The target is the cation transport ATPase of Belliella baltica.

Target sequence: MENTEAKTQVLQLTVEGMSCQEGCANGIDNLLKQQDGIIKSKTIFDTSSSEIHYDKSKISEKQIIALIEKRGFKTKIKEEQK

Starting antibody Fv, with heavy (H:) and light (L:) chains each numbered sequentially: VH: QVQLQQSRAELARPGASVKMSCKASGYTFTKSAIQWVKQRPGQALEWIGYIVPNKDETKNNQKFKDKATLTADKSSSTAYMQLSSLTSDDSAVYYCARTYSYIFYWGQGTTLTVSS VL: DIVLTQSPAILSVTPGDSVSLSCRASQSVDSELHWYQQRSHESPRLLITYASKLESGIPSRFSGNGSGTDFTLNINSVETEDFGMYFCQQIFTVTSTFGGGTKLEIK

This is the structural model for those sequences.
């Protein structure tokens, strides 16, 4: 049983509506780091993207998306290739 | 020193179209959205929309969806707004603004007068 | 959309009076609210950021307070140069919105 891998997840989003790196994109990372269960994130204005590492036992991907979209951004989950 | 230089005042007839410009300098044009705002004399500011110059991304206020078309030319660091099917309600001052760290840095405004 | 309601619409005062201008949001915007002054025929001038931070070059007679839904701009001892329009802007959402404004005019 893989006990450590089962907790940590990566959510990759496309994020529309960001107006610059310093405000919107960095603002999303600051918003997320205040939440219990967020390990790290990197939101990039130039590529309209956010990569979020989180503990699924503490926060769900729906909760993460809701936090971002409450500010008026539109998100879409990127499909992962294996 | 960030500067947004807007095009000169316009006089137009009802039913025509007009295209106004907003030339940016003092920062990297592709790193910030350009906002557009309408203000009729003595009235409140109305947000029209924004364009992100290095992305295929615009967003318009629903009120202005069929009225205003936002474009940008990265090679000249210039944003444009075209207003179509002009009526007297379109007579206003139009501002462009750069957004940086949630602060608007305003141009000087372009006055549009629509008269028959 | 977040609606900002400013009151009063018109405020008539004598120079030297102290006044408070109200901006109320339809839902919480935390402290993410800016105040502008606009004199006739000029671009908006930023006065206060984030509800309470006085911008560089703005006279100290201006101050702001509030959070959540209720915000106030204060002008202590109004001077003749202060007459004009004042409006608030929320920057909580990407579709930032403006209040309808308060006209400060001479009595």
């Amino acid at each position: 049983m893989e006990n450590t891998e089962a907790k940590t997840q990566v959510l990759q989003l496309t994020v529309e509506g960001m107006s610059c790196q310093e405000g919107c994109a960095n603002g999303i990372d600051n918003l997320l780091k205040q939440q219990d269960g967020i390990i790290k994130s990197k939101t990039i204005f130039d590529t309209s993207s956010s990569e979020i590492h989180y503990d699924k036992s503490k926060i769900s991907e729906k909760q993460i998306i809701a936090l971002i979209e409450k500010r008026g951004f539109k998100t879409k989950i990127k499909e992962e290739q294996k | 020193q960030v500067q947004l230089q807007q095009s000169r005042a316009e006089l137009a007839r009802p039913g025509a179209s007009v295209k106004m410009s907003c030339k940016a300098s003092g920062y990297t044009f592709t790193k910030s959205a350009i906002q557009w705002v309408k203000q009729r004399p003595g009235q409140a500011l109305e947000w029209i929309g924004y364009i992100v110059p290095n992305k295929d991304e615009t967003k318009n206020n629903q009120k202005f969806k069929d009225k205003a078309t936002l474009t940008a030319d990265k090679s000249s660091s210039t944003a444009y707004m075209q207003l179509s099917s002009l009526t007297s309600d379109d007579s206003a001052v139009y501002y462009c603004a750069r957004t940086y760290s949630y602060i608007f840095y305003w141009g000087q405004g372009t006055t549009l007068t629509v008269s028959s | 959309d977040i609606v900002l309601t400013q009151s009063p619409a018109i405020l008539s005062v004598t120079p030297g009076d102290s006044v408070s201008l109200s901006c109320r949001a339809s839902q919480s915007v935390d402290s993410e609210l800016h105040w502008y002054q606009q004199r006739s025929h000029e671009s908006p001038r930023l006065l206060i950021t984030y509800a309470s931070k006085l911008e560089s070059g703005i006279p100290s007679r201006f101050s702001g307070n509030g959070s959540g839904t209720d915000f106030t701009l204060n002008i202590n001892s109004v001077e003749t140069e202060d007459f004009g329009m004042y409006f608030c802007q929320q920057i909580f959402t990407v579709t930032s919105t403006f209040g309808g404004g308060t006209k400060l005019e001479i009595k």

Every structure here, and every gain or loss in binding, is computed rather than measured.

## Trial 1: H:Ser32 and H:Thr99

Asparagine in place of H:Ser32 and proline in place of H:Thr99: predicted binding deteriorates versus the starting design. That design remains the template, the best so far, on which each trial builds.

The serine grazes target Ser19 and Cys20, and the threonine rests against Ser19. The variant has no reliable pose, so its contacts cannot explain the loss.

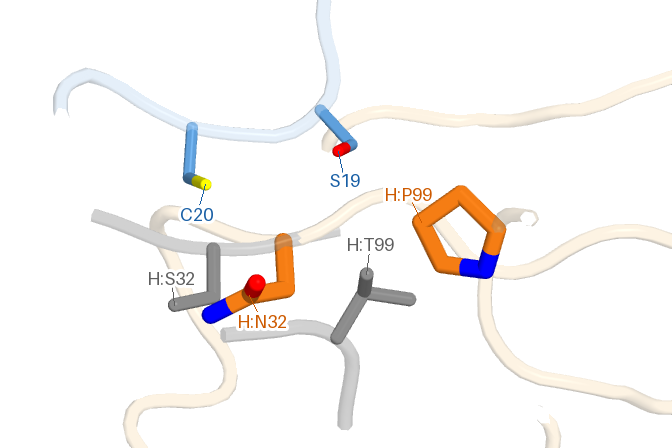
Asparagine at H:32 and proline at H:99 near target Ser19 and Cys20, with old side chains gray, new ones orange and target residues blue. The close-ups each come from a single predicted structure, whose polar contacts are dashed; the text goes by what most predictions agree on, which may be fewer bonds.

## Trial 2: H:Ser32 and H:Ala33

For binding to the target, tryptophan in place of H:Ser32 with threonine in place of H:Ala33 is predicted to be harmful.

The alanine shares a backbone hydrogen bond with target Ser19. Larger side chains may crowd this close approach, though the variant's placement is uncertain.

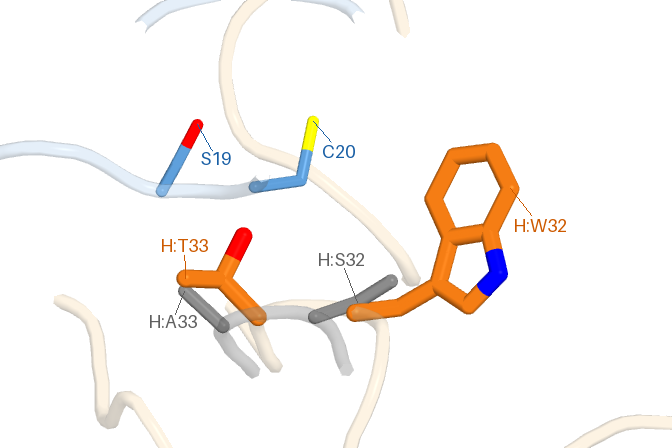
Tryptophan at H:32 and threonine at H:33, overlaid on the template's pose, near target Ser19 and Cys20.

## Trial 3: H:Val52 and L:Thr93

When tryptophan in place of H:Val52 and aspartate in place of L:Thr93 are introduced, the modelled complex is weaker.

In the template, the valine lies against target Phe45 and the threonine against target Arg71. Tryptophan may be too bulky, but the new contacts are unresolved and either mutation could be responsible.

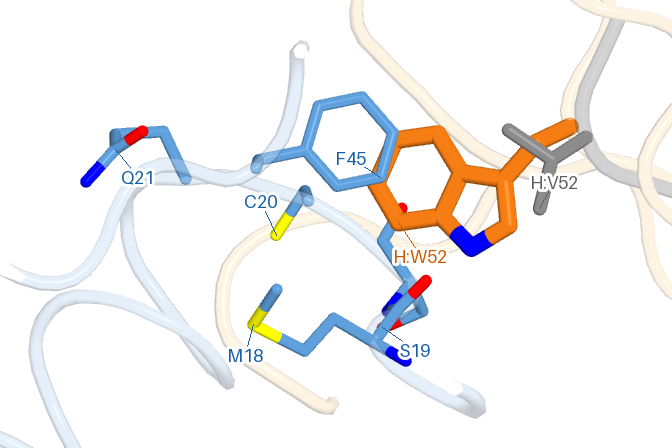
Tryptophan at H:52, overlaid on the template's pose, near target Phe45 and Met18 to Gln21.

## Trial 4: H:Tyr100 and H:Ser101

Isoleucine in place of H:Tyr100 with threonine in place of H:Ser101 is detrimental to predicted binding.

The tyrosine leans on target Glu22, which the serine only brushes. Two beta-branched residues could reshape CDR-H3, although no dependable pose confirms this.

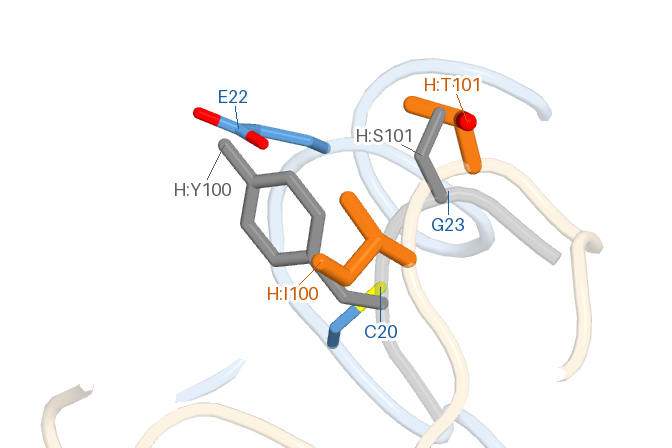
Isoleucine at H:100 and threonine at H:101 beside target Cys20, Glu22 and Gly23.

## Trial 5: H:Tyr102

Asparagine in place of H:Tyr102: predicted binding improves over the template, and the mutation is carried forward.

Tyrosine touches target Gly23 and Cys24 and hydrogen bonds to the Gly23 backbone. Asparagine keeps only the packing against Gly23. Elsewhere, H:Tyr50 gains a hydrogen bond to the backbone of target Gly17, while L:Glu32 loses its salt bridge to target Arg71. A smaller residue against this helix may let the antibody settle more favorably.

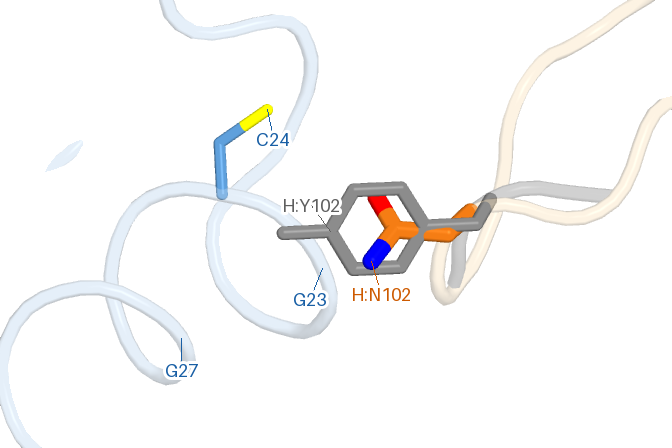
Asparagine at H:102 beside target Gly23, Cys24 and Gly27.

## Trial 6: H:Tyr100 and L:Val94

For binding to the target, aspartate in place of H:Tyr100 with alanine in place of L:Val94 is predicted to be very harmful.

The valine contacts target Gly72 and Phe73, and its backbone hydrogen bonds to that of target Arg71. No clear pose emerges, but alanine offers less hydrophobic surface, and aspartate may repel target Glu22.

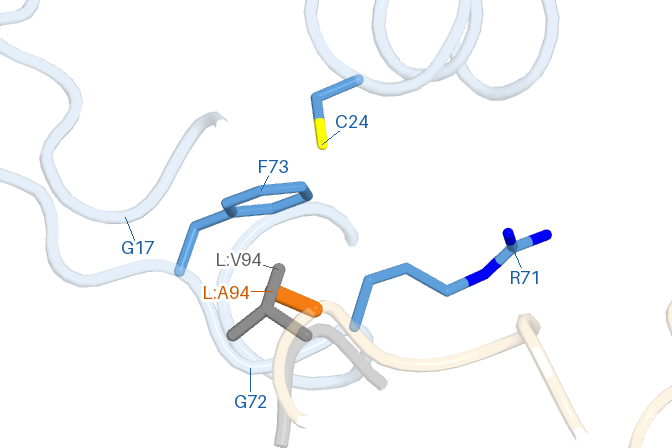
Alanine at L:94 near target Arg71, Gly72 and Phe73.

## Trial 7: H:Ala33 and L:Val94

When serine in place of H:Ala33 and glycine in place of L:Val94 are introduced, the modelled complex is much weaker.

Both original residues bond backbone to backbone with the target, at Ser19 and Arg71 respectively. Glycine removes the valine side chain and may loosen CDR-L3, though the variant cannot be placed reliably.

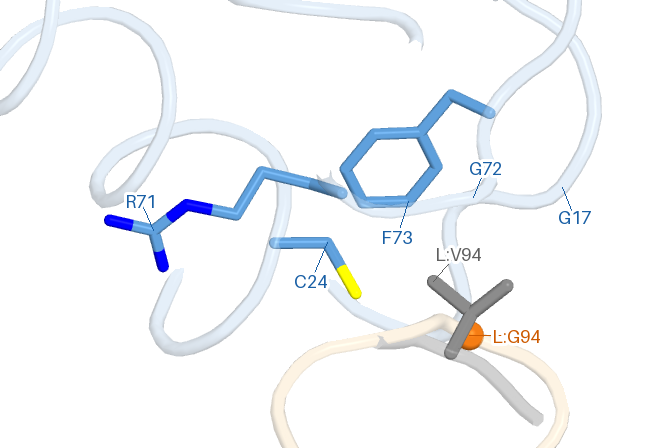
Glycine at L:94 near target Arg71, Gly72 and Phe73.

## Trial 8: H:Asp56

Glycine in place of H:Asp56 is detrimental to computed binding.

Neither residue makes a lasting contact with the target, so contacts do not explain the result. Glycine's flexibility might unsettle its neighbors in CDR-H2.

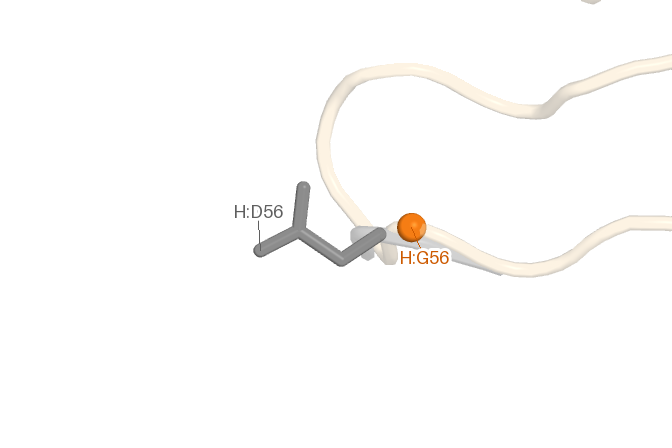
Glycine at H:56, with no target residue near enough to draw.

## Trial 9: H:Ser101 and L:Thr93

Lysine in place of H:Ser101 and arginine in place of L:Thr93: predicted binding improves, and both join the template.

Lysine rests against target Glu22, which serine hardly reaches. Arginine preserves the contact with target Arg71 and adds a hydrogen bond to the backbone of target Lys70. Longer reach plausibly helps at both sites, but the contributions cannot be separated.

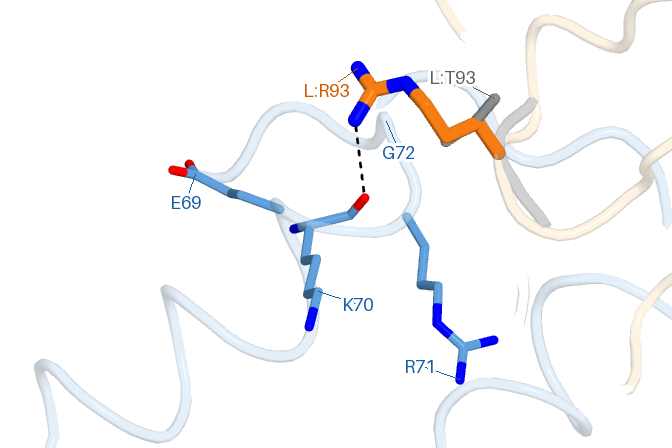
Arginine at L:93 beside target Glu69 to Gly72.

## Trial 10: H:Asn102

For binding to the target, methionine in place of H:Asn102 is predicted to be harmful.

Methionine touches target Cys24 as well as Gly23, and the bond from H:Tyr50 to target Gly17 disappears. The original tyrosine at H:102 shows the same pattern, suggesting that bulk here costs a useful bond elsewhere.

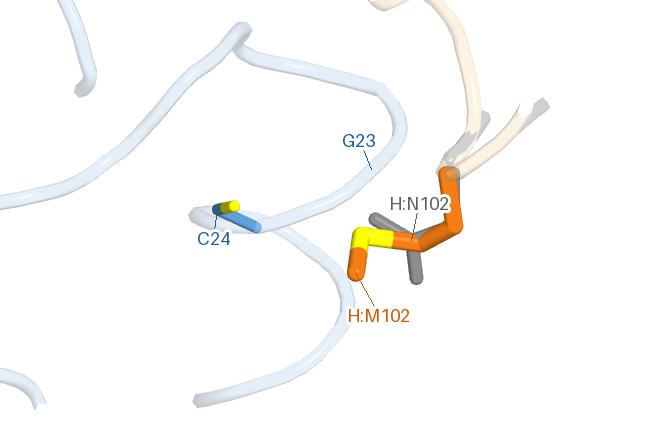
Methionine at H:102 beside target Gly23 and Cys24.

## Trial 11: H:Lys55 and L:Phe92

When serine in place of H:Lys55 and aspartate in place of L:Phe92 are introduced, the modelled complex is far weaker.

The lysine hydrogen bonds to target Ser48 and the Phe45 backbone, while the phenylalanine lies along target Lys70 and Arg71. The new pose is uncertain, but short polar residues probably cannot supply that reach or surface.

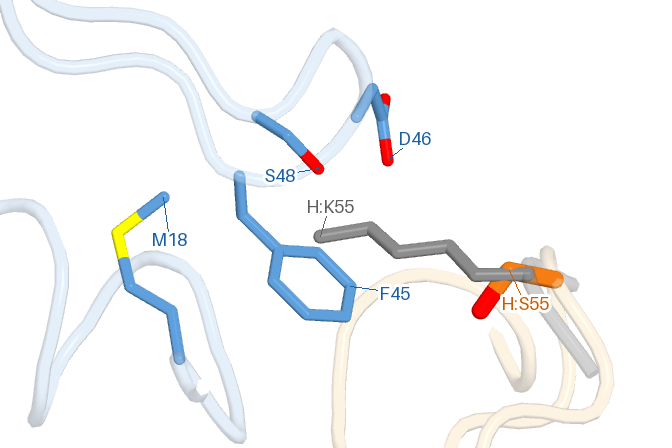
Serine at H:55 near target Phe45, Asp46 and Ser48.

## Trial 12: H:Tyr50 and H:Thr99

Glutamate in place of H:Tyr50 with glycine in place of H:Thr99 is strongly detrimental to predicted binding.

Glutamate trades tyrosine's packing and hydrogen bond at target Gly17 for a bond to target Ser19. Glycine, unlike threonine, only skims Ser19. The salt bridge from L:Glu32 to target Arg71 returns, but apparently cannot offset the lost packing.

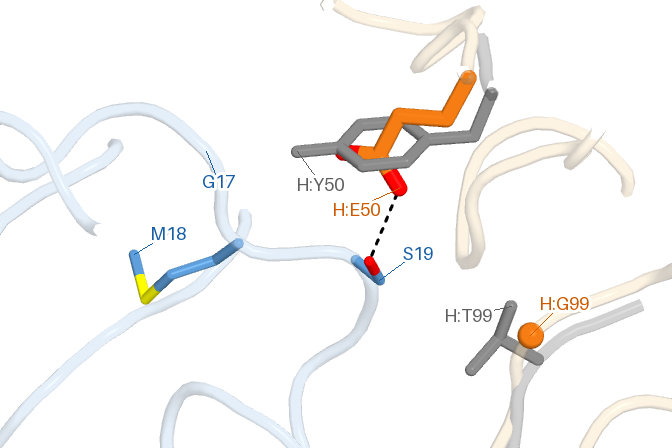
Glutamate at H:50 and glycine at H:99 near target Gly17, Met18 and Ser19.

## Trial 13: H:Glu57 and H:Thr99

Tyrosine in place of H:Glu57 and aspartate in place of H:Thr99: predicted binding improves, and this variant becomes the template.

Tyrosine exchanges glutamate's hydrogen bond to the target Gly17 backbone for packing there, and glycine's exposed backbone may suit a flat ring. Aspartate stays against target Ser19 and adds a hydrogen bond to it. Either mutation, or both, could account for the gain.

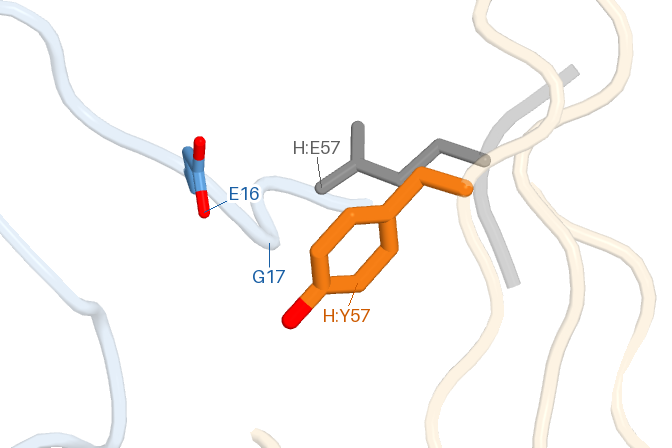
Tyrosine at H:57 beside target Glu16 and Gly17.

## Trial 14: H:Tyr57 and L:Val94

For binding to the target, histidine in place of H:Tyr57 with lysine in place of L:Val94 is predicted to be very harmful.

Histidine contacts target Glu16 instead of Gly17. Lysine keeps the backbone bond to target Arg71 and the Phe73 contact, but leaves Gly72, touches Cys24 and hydrogen bonds to Ser19. Partly burying its charge may cost more than that bond returns.

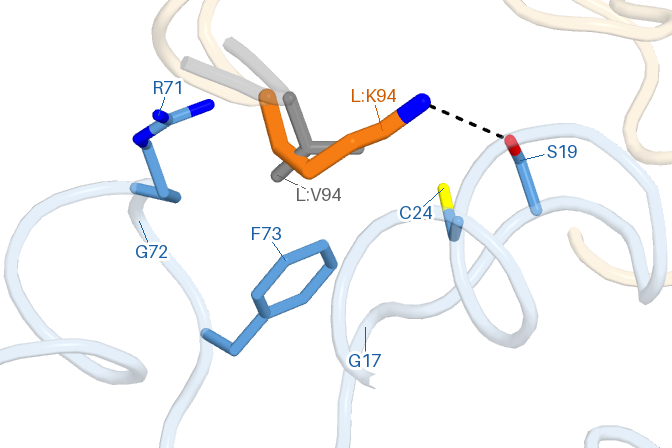
Lysine at L:94 among target Ser19, Cys24, Arg71 and Phe73.

## Trial 15: H:Ala33 and L:Val94

When threonine in place of H:Ala33 and tyrosine in place of L:Val94 are introduced, the modelled complex is much weaker.

Both mutations add bulk where the template hugs the target backbone, at Ser19 and Arg71. Crowding is plausible, though there is no trustworthy pose to inspect.

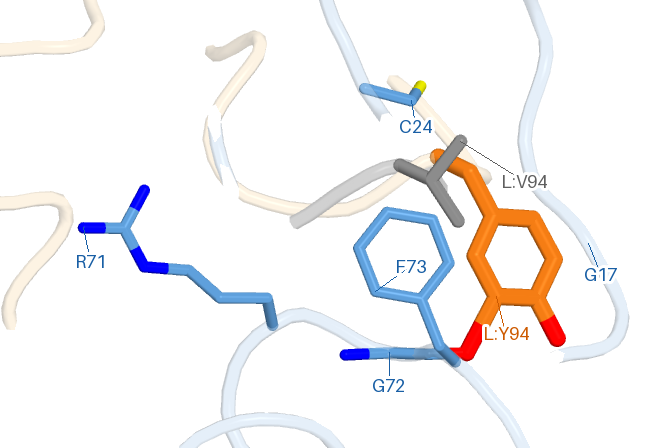
Tyrosine at L:94 near target Arg71, Gly72 and Phe73.

## Trial 16: L:Phe92 and L:Val94

Tyrosine in place of L:Phe92 with tryptophan in place of L:Val94 is highly detrimental to computed binding.

Tyrosine retains target Arg71 but loses Lys70. Tryptophan keeps valine's contacts and adds a hydrogen bond to the target Gly72 backbone, while H:Tyr57 picks up target Glu16. These contacts do not explain so large a loss.

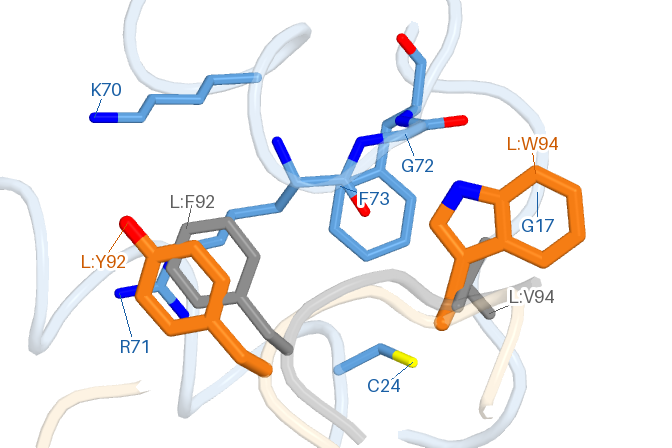
Tyrosine at L:92 and tryptophan at L:94 near target Lys70 to Phe73.

## Trial 17: H:Asp99 and L:Arg93

Tyrosine in place of H:Asp99 and tryptophan in place of L:Arg93: predicted binding deteriorates sharply versus the template.

Tyrosine lies against target Ser19 and Cys20, and tryptophan against target Lys70 and Arg71. The hydrogen bonds these positions make to Ser19 and Lys70 vanish, and H:Asn102 leaves target Gly23. Aromatic packing seems a poor substitute here.

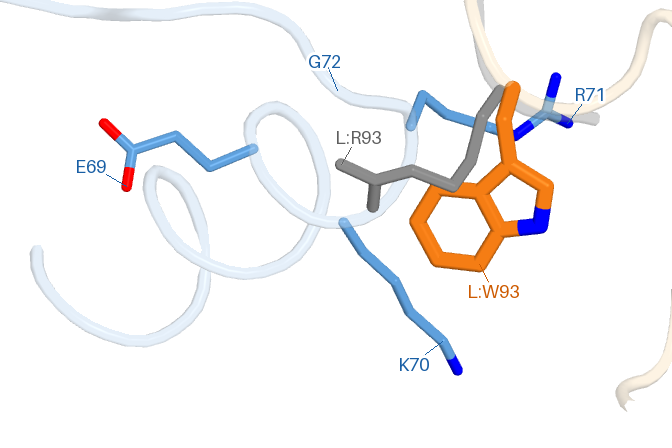
Tryptophan at L:93 beside target Glu69 to Gly72.

## What the predictions favor

The best design comes from trial 13, with a confidently modelled interface and far better predicted binding than the start. It carries the new residues H:Tyr57, H:Asp99, H:Lys101, H:Asn102 and L:Arg93.

Final sequence: VH: QVQLQQSRAELARPGASVKMSCKASGYTFTKSAIQWVKQRPGQALEWIGYIVPNKDYTKNNQKFKDKATLTADKSSSTAYMQLSSLTSDDSAVYYCARDYKNIFYWGQGTTLTVSS VL: DIVLTQSPAILSVTPGDSVSLSCRASQSVDSELHWYQQRSHESPRLLITYASKLESGIPSRFSGNGSGTDFTLNINSVETEDFGMYFCQQIFRVTSTFGGGTKLEIK

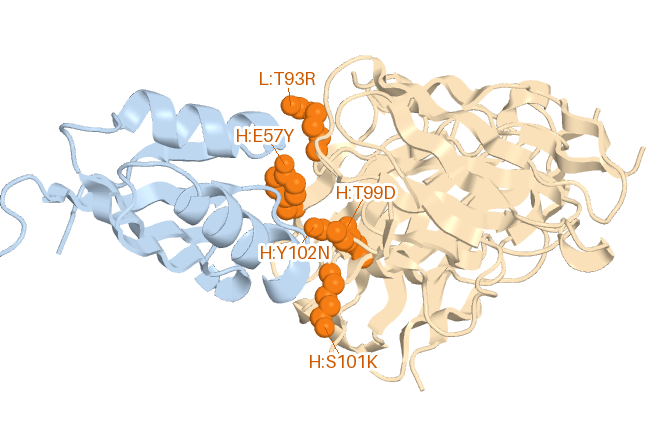
The final complex, with the target pale blue, the binder pale orange and side chains that differ from the start as orange spheres.

Along the target's Gly17 to Ser19 loop, the predictions favor tyrosines at H:50 and H:57, a small alanine at H:33 and a short hydrogen bond acceptor at H:99. Against the following helix, they favor tyrosine at H:100 and a long lysine at H:101 beside target Glu22, with a compact asparagine at H:102. H:Val52 and H:Lys55 cover target Phe45, and H:Lys31 forms a salt bridge with target Asp46.

Around target Arg71, the favored light chain offers an acid at L:30, phenylalanine at L:92, a long hydrogen bond donor at L:93 and a modest hydrophobic valine at L:94.

The predictions argue against bulk at H:102 and glycine at H:56, each tested alone. Paired mutations, which are less conclusive, also warn against enlarging H:Ala33 or replacing L:Val94, where every variant fares far worse whether the new side chain is smaller, larger or charged.